A phenylalanine on a loop of the target gives this site its character: a greasy aromatic side chain that a binder can cover, with isoleucines close by and charged or polar loops around it. The target is a transcriptional regulator of the GntR family from Bacillaceae, a family of bacterial DNA-binding proteins. The binder is an 82-residue minibinder. No binding was measured for anything described here; structures and outcomes alike are computed.

Target sequence: MDSIVKSEPFHIQAYKNIQRTLLEKEFSPGEQLTETSLAKKLGISRGPVREAIRMLLHDGLLVQKGVHVYVFDPQLKDVLDLYLCKERLEPLGARLAASNIDEPGIKELNSIISKTESALSNKSDNKEIASLNTDFHSLISKYSQNQQLIQFMNLIRAKNIYMRNVLLGDFTRKENFIDEHKNIADAIINRNPDAAETLMKEHIKNDLDTWKIIFNDQEGDEKL

Starting binder sequence: MTLEEYQQTRREHYARLRRLRDGNNALYDAVEAEMKRQGIDDEDELEALVAAREASSKEYLRQFKLADKTLAALWADVQANQ

Folding the sequences together gives this model.
Amino acid sequence: MDSIVKSEPFHIQAYKNIQRTLLEKEFSPGEQLTETSLAKKLGISRGPVREAIRMLLHDGLLVQKGVHVYVFDPQLKDVLDLYLCKERLEPLGARLAASNIDEPGIKELNSIISKTESALSNKSDNKEIASLNTDFHSLISKYSQNQQLIQFMNLIRAKNIYMRNVLLGDFTRKENFIDEHKNIADAIINRNPDAAETLMKEHIKNDLDTWKIIFNDQEGDEKL
Amino acid sequence: MTLEEYQQTRREHYARLRRLRDGNNALYDAVEAEMKRQGIDDEDELEALVAAREASSKEYLRQFKLADKTLAALWADVQANQ
Repeated sequence: MDSIVKSEPFHIQAYKNIQRTLLEKEFSPGEQLTETSLAKKLGISRGPVREAIRMLLHDGLLVQKGVHVYVFDPQLKDVLDLYLCKERLEPLGARLAASNIDEPGIKELNSIISKTESALSNKSDNKEIASLNTDFHSLISKYSQNQQLIQFMNLIRAKNIYMRNVLLGDFTRKENFIDEHKNIADAIINRNPDAAETLMKEHIKNDLDTWKIIFNDQEGDEKL
Repeated sequence: MTLEEYQQTRREHYARLRRLRDGNNALYDAVEAEMKRQGIDDEDELEALVAAREASSKEYLRQFKLADKTLAALWADVQANQ
């Protein structure tokens, strides 16, 4: 079978553009999107847009209800569901990284922590701090060297970022998450798989507890 | 501000946002229904209705971003008082 090598197709460009627009909160949660409207905004035909929409539906950033497509409108239940998965996958990732991380990985891990400390000290943009947090978790998944785990974590990463941006927005992050990151990194660097697993699980639980406090246990809870 | 006051304020903001969302989506439905009723395939022929929908979309987005900034500031106040 002959290889196919091409410049980036319009549907990939449309996909990346629409995804960025979603993550930057330039679409409203639950708003309907149409091929016609998106094609006008992007200055391209509807075919590449339709394909980009299919990719975003697969990512879970768009939701189809009947024949119509909507921007994902996350609720607390969506966060709770995701965190049940994160509570199993990320501690396993940390455990495996403690066994598998190499010297370049250790340098990368220390670098992310150092950059995060600098960003917090300089009161940097919350976007930068959130990006560094994502990089920390992604790096640990990478050095788990479990390809299935890496793929699962990649699938949920965009959805997790989107839900945080929509539901938490410009939240001032508590600096104690950096101490939790340091403790996890230390366990990984010191080759302590049980500690790495335990500390990551506690970290994910602490993140979830913040969500529950902000929402008072449930979006749309009329009984509270 | 207490944690409970913040949580109630957050619920009120999101209830308003849900009403804006629903009203906006109703305008999408109205454009589609009118296109079917008139047998047209270009929504730009429904200038007033499309303009109303676009204005609703802009207002919903504006209120979403405003609520985001407001709630972040209120949360910072809650944390400072713990």

That phenylalanine is the target's F171. In the starting design, the binder's W75 covers it along with the target's I214. Nearby, binder F64 lies against target K25, P29 and V166, while binder N25 hydrogen-bonds to the backbone of target G30 and Q32. Binder E32 reaches target H68, and binder R21 forms a salt bridge with target D73. Two binder helices carry nearly all of these contacts.

## Trial 1: Q38L

The starting design was the first current lead. Q38 sits near the end of the binder's first helix and had no steady contact with the target. The edit put a nonpolar leucine there.

The edited binder is predicted to bind far worse, and the lead stayed as it was. The model could not place this variant reliably on the target. Since Q38 touched nothing steadily, the contacts do not explain the drop.

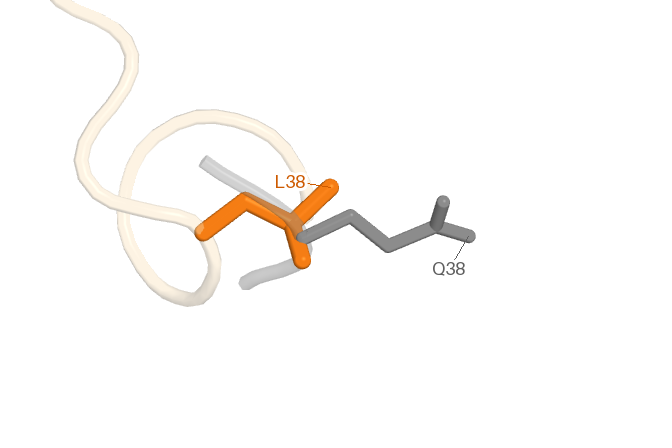
Close-up of Q38L, with the old side chain in gray and the new one in orange; no target residue is close enough to be drawn in blue. In every panel, a dashed line is a polar contact in that particular model; a bond that most other predictions lack is treated as absent in the text.

## Trial 2: E45K/K65Q/D68N

Binder E45, in the loop between the helices, made no steady contact. On the second helix, K65 formed a salt bridge with target E26, and D68 formed one with target K25.

The triple edit is predicted to bind better and became the current lead. Q65 now hydrogen-bonded to the backbone of target K25. N68 hydrogen-bonded to K25 and to the backbone of target N165 and V166, while K45 still touched nothing steadily. Elsewhere, binder Y28 gained a hydrogen bond to target E31, and binder L61 packed against target F27. A likely reason is that neutral, polar amides suit this mix of backbone and side-chain partners, though the edits were not tested separately.

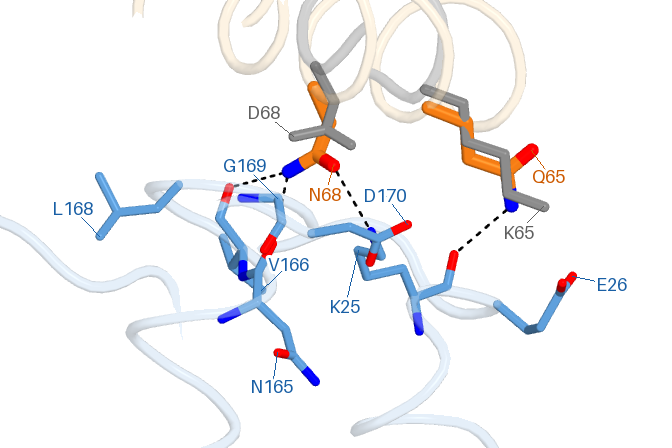
Close-up of D68N and K65Q, with target residues K25, E26, N165, V166, L168, G169 and D170.

## Trial 3: Y28F/N68H/Q79M

In the lead, binder Y28 hydrogen-bonded to target E31 and packed on Q32. N68 held K25 and the backbone of N165 and V166, and Q79, near the binder's end, only grazed target F171 and T172.

This combination is predicted to bind far worse, so the lead was kept. F28 had no steady contact; phenylalanine lacks tyrosine's hydroxyl and cannot replace its hydrogen bond, which may have contributed. H68 kept the backbone bonds and packed on target V166 and G169, but lost the bond to K25. M79 lay against target K174. Binder N25 also lost its bond to the backbone of Q32.

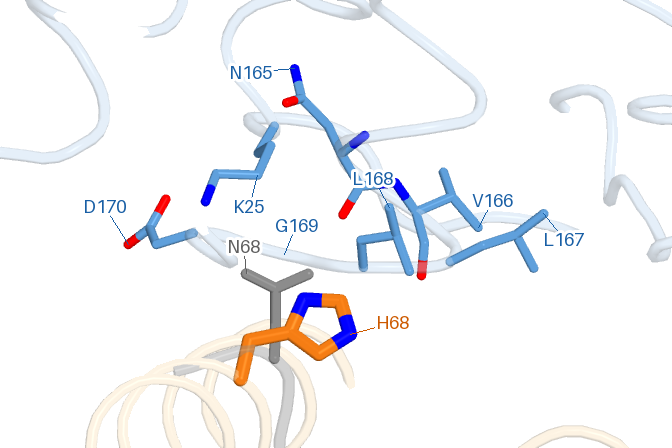
Close-up of N68H, with target residues K25, N165, V166, L167, L168, G169 and D170.

## Trial 4: R11K/N25D/L61T

Binder R11 packed on target Q218, and N25 hydrogen-bonded to the backbone of target G30 and Q32. L61 packed on target E26 and F27, with its own backbone bonded to S28.

The variant is predicted to bind far worse; the lead did not change. K11 made only slight contact with target E219, and D25 lost both backbone bonds, lightly meeting Y70 instead. T61 hydrogen-bonded to S28 and still packed on E26, but no longer on F27. Threonine's smaller, more polar side chain probably covers that phenylalanine less well, although three edits share the result.

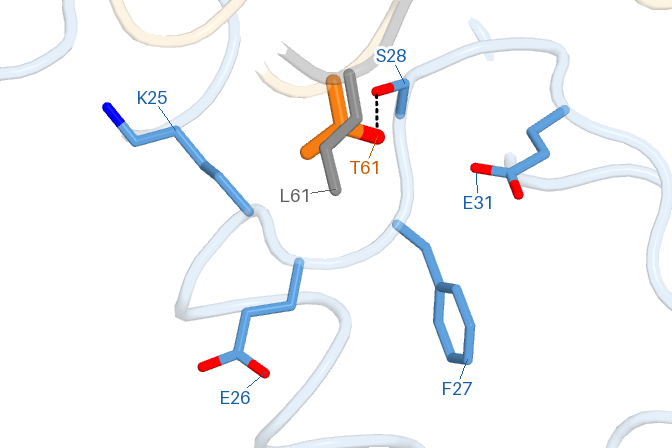
Close-up of L61T, with target residues K25, E26, F27, S28 and E31.

## Trial 5: Q38L/E47P/W75L

Q38L returned here, now on the improved lead. Neither binder Q38 nor E47, at the start of the second helix, had steady target contacts. W75 packed on target F171, I213 and I214.

Together the edits are predicted to bind better, and this design took over as the current lead. L75 kept F171 and I214, while positions 38 and 47 remained without steady contact. Binder Q7 and R10 gained hydrogen bonds to the backbone of I214, though R10 gave up its bond to the backbone of L167. Leucine is smaller than tryptophan but still nonpolar, which plausibly suits this greasy patch. No single edit can be credited.

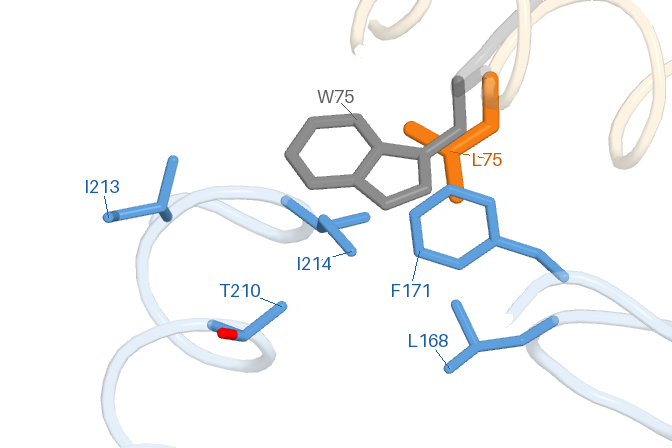
Close-up of W75L, with target residues L168, F171, T210, I213 and I214.

## Trial 6: Y6N/E32K/E43A

On the first helix, binder Y6 packed on target I214 and E32 hydrogen-bonded to target H68. Loop residue E43 packed on target T36.

The set is predicted to bind far worse, and the lead held. No reliable placement on the target emerged, so there are no new contacts to read. One plausible factor is that asparagine, small and polar, is a poorer partner for I214 than tyrosine.

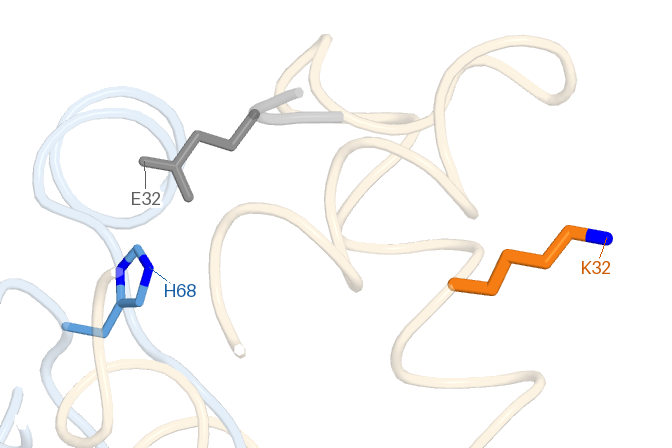
Close-up of E32K, with the variant laid onto the earlier design's pose and target residue H68 drawn.

## Trial 7: N25D/E32P/Y60F

Binder N25 held the backbone of target G30 and Q32, and E32 held H68. Y60, on the second helix, packed on target S28 and hydrogen-bonded to the backbone of P29.

These edits are predicted to bind far worse; the lead carried on. Again the modelled complex was too uncertain to give contacts. Proline and phenylalanine side chains cannot form the hydrogen bonds that E32 and Y60 made, which may be part of the cause.

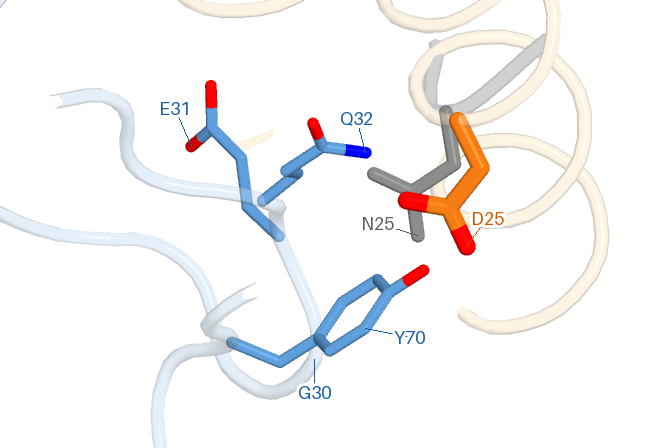
Close-up of N25D, with the variant laid onto the earlier design's pose and target residues G30, E31, Q32 and Y70.

## Trial 8: L3F/R10Q/L61F

Binder L3 made slight contact with target I213 and I214. R10 hydrogen-bonded to the backbone of I214, packed on F215 and formed a salt bridge with E222. L61 packed on E26 and F27, its backbone bonded to S28.

The result is predicted to bind far worse than the lead, which remained in place. The binding pose was not settled enough to show replacement contacts. Glutamine carries no charge, so it could not restore R10's salt bridge, but the three edits cannot be separated.

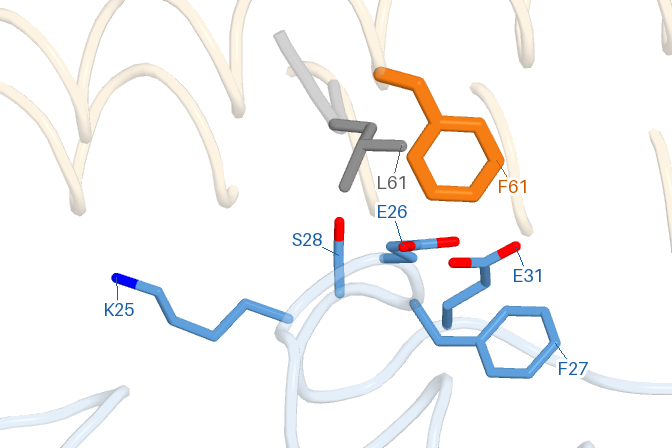
Close-up of L61F, with target residues K25, E26, F27, S28 and E31.

## Trial 9: N24A

Binder N24, on the first helix, made only slight contact with target E31. This single edit trimmed it to alanine.

The variant is predicted to bind better and became the current lead. A24 touched E31 just as lightly. The visible gains lay elsewhere: binder E43 formed a salt bridge with target K40, and binder Y60 packed on E31. How a change at position 24 would bring these about is not clear from the contacts.

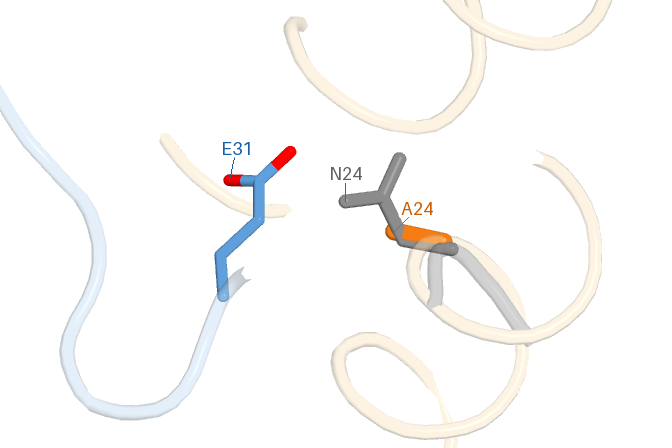
Close-up of N24A, with target residue E31.

## Trial 10: R10Q/Y14D/F64I

Binder R10 hydrogen-bonded to the backbone of target I214 and packed on F215. Y14 packed on target L224, and F64 packed on K25, P29 and V166.

This version is predicted to bind far worse, leaving the lead untouched. It yielded no dependable pose. Placing a charged aspartate where tyrosine met nonpolar L224 is a likely contributor, alongside the other two changes.

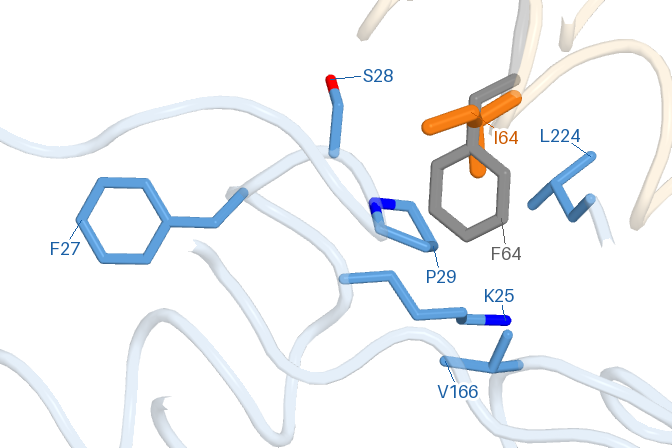
Close-up of F64I, with the variant laid onto the earlier design's pose and target residues K25, F27, S28, P29, V166 and L224.

## Trial 11: F64M

Here position 64 was changed alone. Binder F64 packed on target K25, P29 and V166.

The edit is predicted to bind worse, and the lead stood. M64 still packed on P29 and V166 but lost K25. The backbone bond from binder L61 to S28 and the bond from binder Q65 to E26 also disappeared. Methionine is nonpolar but has no aromatic ring, which may be why it covers this spot less well.

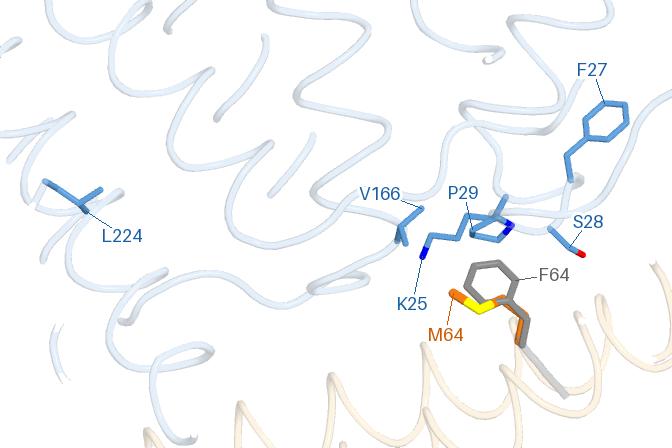
Close-up of F64M, with target residues K25, F27, S28, P29, V166 and L224.

## Trial 12: Q7R/L61A/N68Y

Binder Q7 hydrogen-bonded to the backbone of target I213 and I214. L61 packed on E26 and F27, with its backbone bonded to S28. N68 met K25 and the backbone of N165 and V166.

The trio is predicted to bind worse, so the lead was retained. R7 kept its backbone bonds and added packing on N216. A61 made only slight contacts, as expected for so small a side chain. Y68 packed on K25 and G169 and bonded to D170, giving up the backbone of N165 and V166.

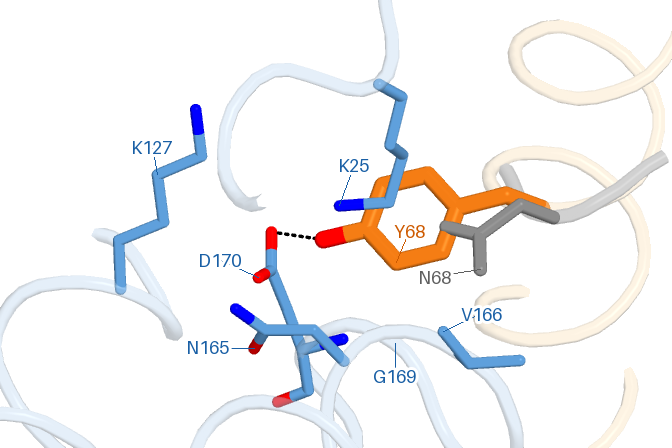
Close-up of N68Y, with target residues K25, K127, N165, V166, G169 and D170.

## Trial 13: R18I/Y60N/N68D

Binder R18 hydrogen-bonded to the backbone of target K223 and packed on K223 and L224. Y60 packed on S28 and E31 and bonded to the backbone of P29. N68 made its usual contacts with K25, N165 and V166.

The combination is predicted to bind far worse; the lead survived. I18 had no steady contact, and N60 kept only a hydrogen bond to S28. D68 regained the salt bridge with K25 but lost the backbone bonds to N165 and V166. Isoleucine's side chain cannot form hydrogen bonds, a probable part of the loss at position 18.

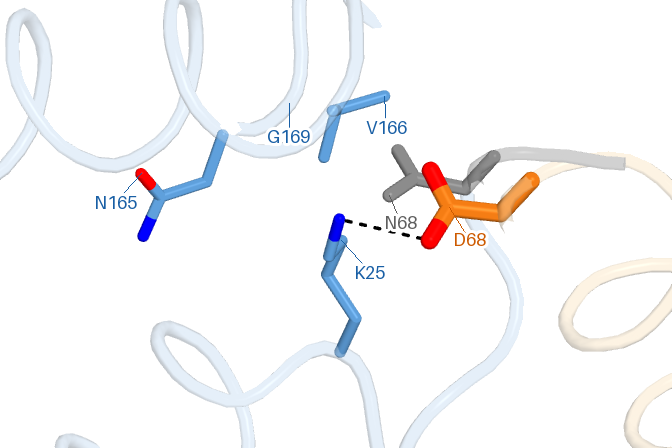
Close-up of N68D, with target residues K25, N165, V166 and G169.

## Trial 14: Y60T/A72Q/L75M

Binder Y60 packed on S28 and E31 and bonded to the backbone of P29. A72 packed on target G169, and L75 on F171 and I214.

The variant is predicted to bind far worse, and the lead was unchanged. T60 only brushed S28. Q72 shifted to target D170, and M75 kept F171 but lost I214. Threonine is much smaller than tyrosine and not aromatic, which may explain the thinner contact at position 60.

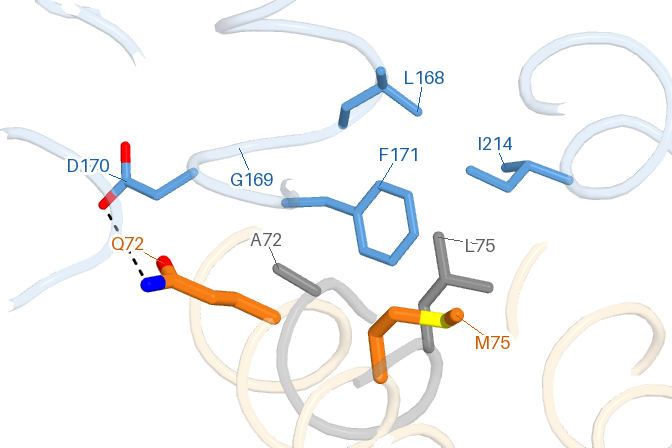
Close-up of A72Q and L75M, with target residues L168, G169, D170, F171 and I214.

## Trial 15: Q79M

Binder Q79 packed on target F171 and R173 and hydrogen-bonded to the backbone of T172 and K174.

The edit is predicted to bind about as well as the lead, which was not replaced. M79 kept only F171. Greasy contact with that ring may offset the lost hydrogen bonds.

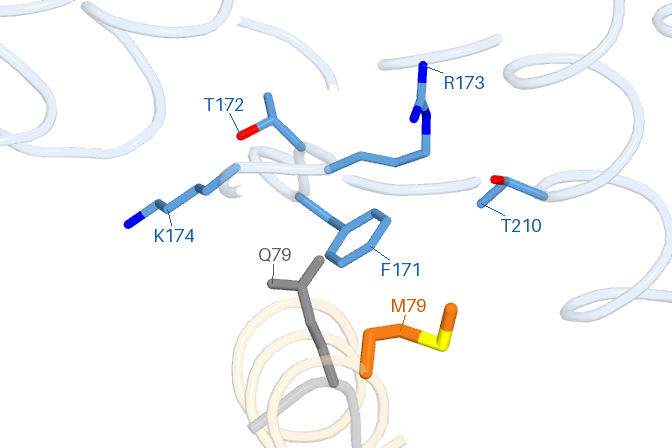
Close-up of Q79M, with target residues F171, T172, R173, K174 and T210.

## The final design and what the target wants

The overall best is the design from trial 9, predicted to bind far better than the start. It carries N24A, Q38L, E45K, E47P, K65Q, D68N and W75L.

Final binder sequence: MTLEEYQQTRREHYARLRRLRDGANALYDAVEAEMKRLGIDDEDKLPALVAAREASSKEYLRQFQLANKTLAALLADVQANQ

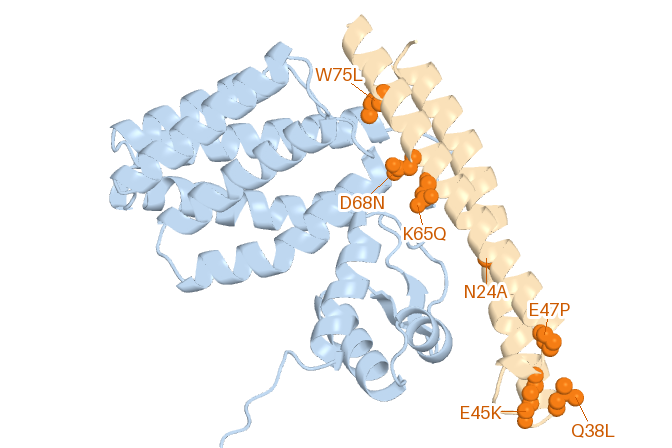
The whole final complex, with the target in pale blue, the binder in pale orange and the side chains that differ from the start as orange spheres.

The predictions favor a nonpolar side chain at binder position 75 against target F171 and I214, with leucine the best supported. At position 64 they favor phenylalanine over P29 and V166; methionine there, tested alone, was predicted to be worse. Leucine at 61 appears to suit E26 and F27, since designs with threonine, phenylalanine or alanine all fell behind, though always with other edits.

Polar positions seem to need particular partners. Asparagine at 68 reaches both K25 and the backbone of N165 and V166, and designs with histidine, tyrosine or aspartate there ranked lower, again in combinations. Similar but shared evidence favors keeping N25, R10 and R18 for their bonds to the target's backbone, and Y60 for its contacts with S28, E31 and P29. Position 79 looks tolerant.

What the predictions advise against is trading these matched side chains for ones that are too small, wrongly charged or unable to hydrogen-bond. Positions 24 and 38 add a caution: edits with little or no direct contact still went with clear changes, so contacts alone do not tell the whole story.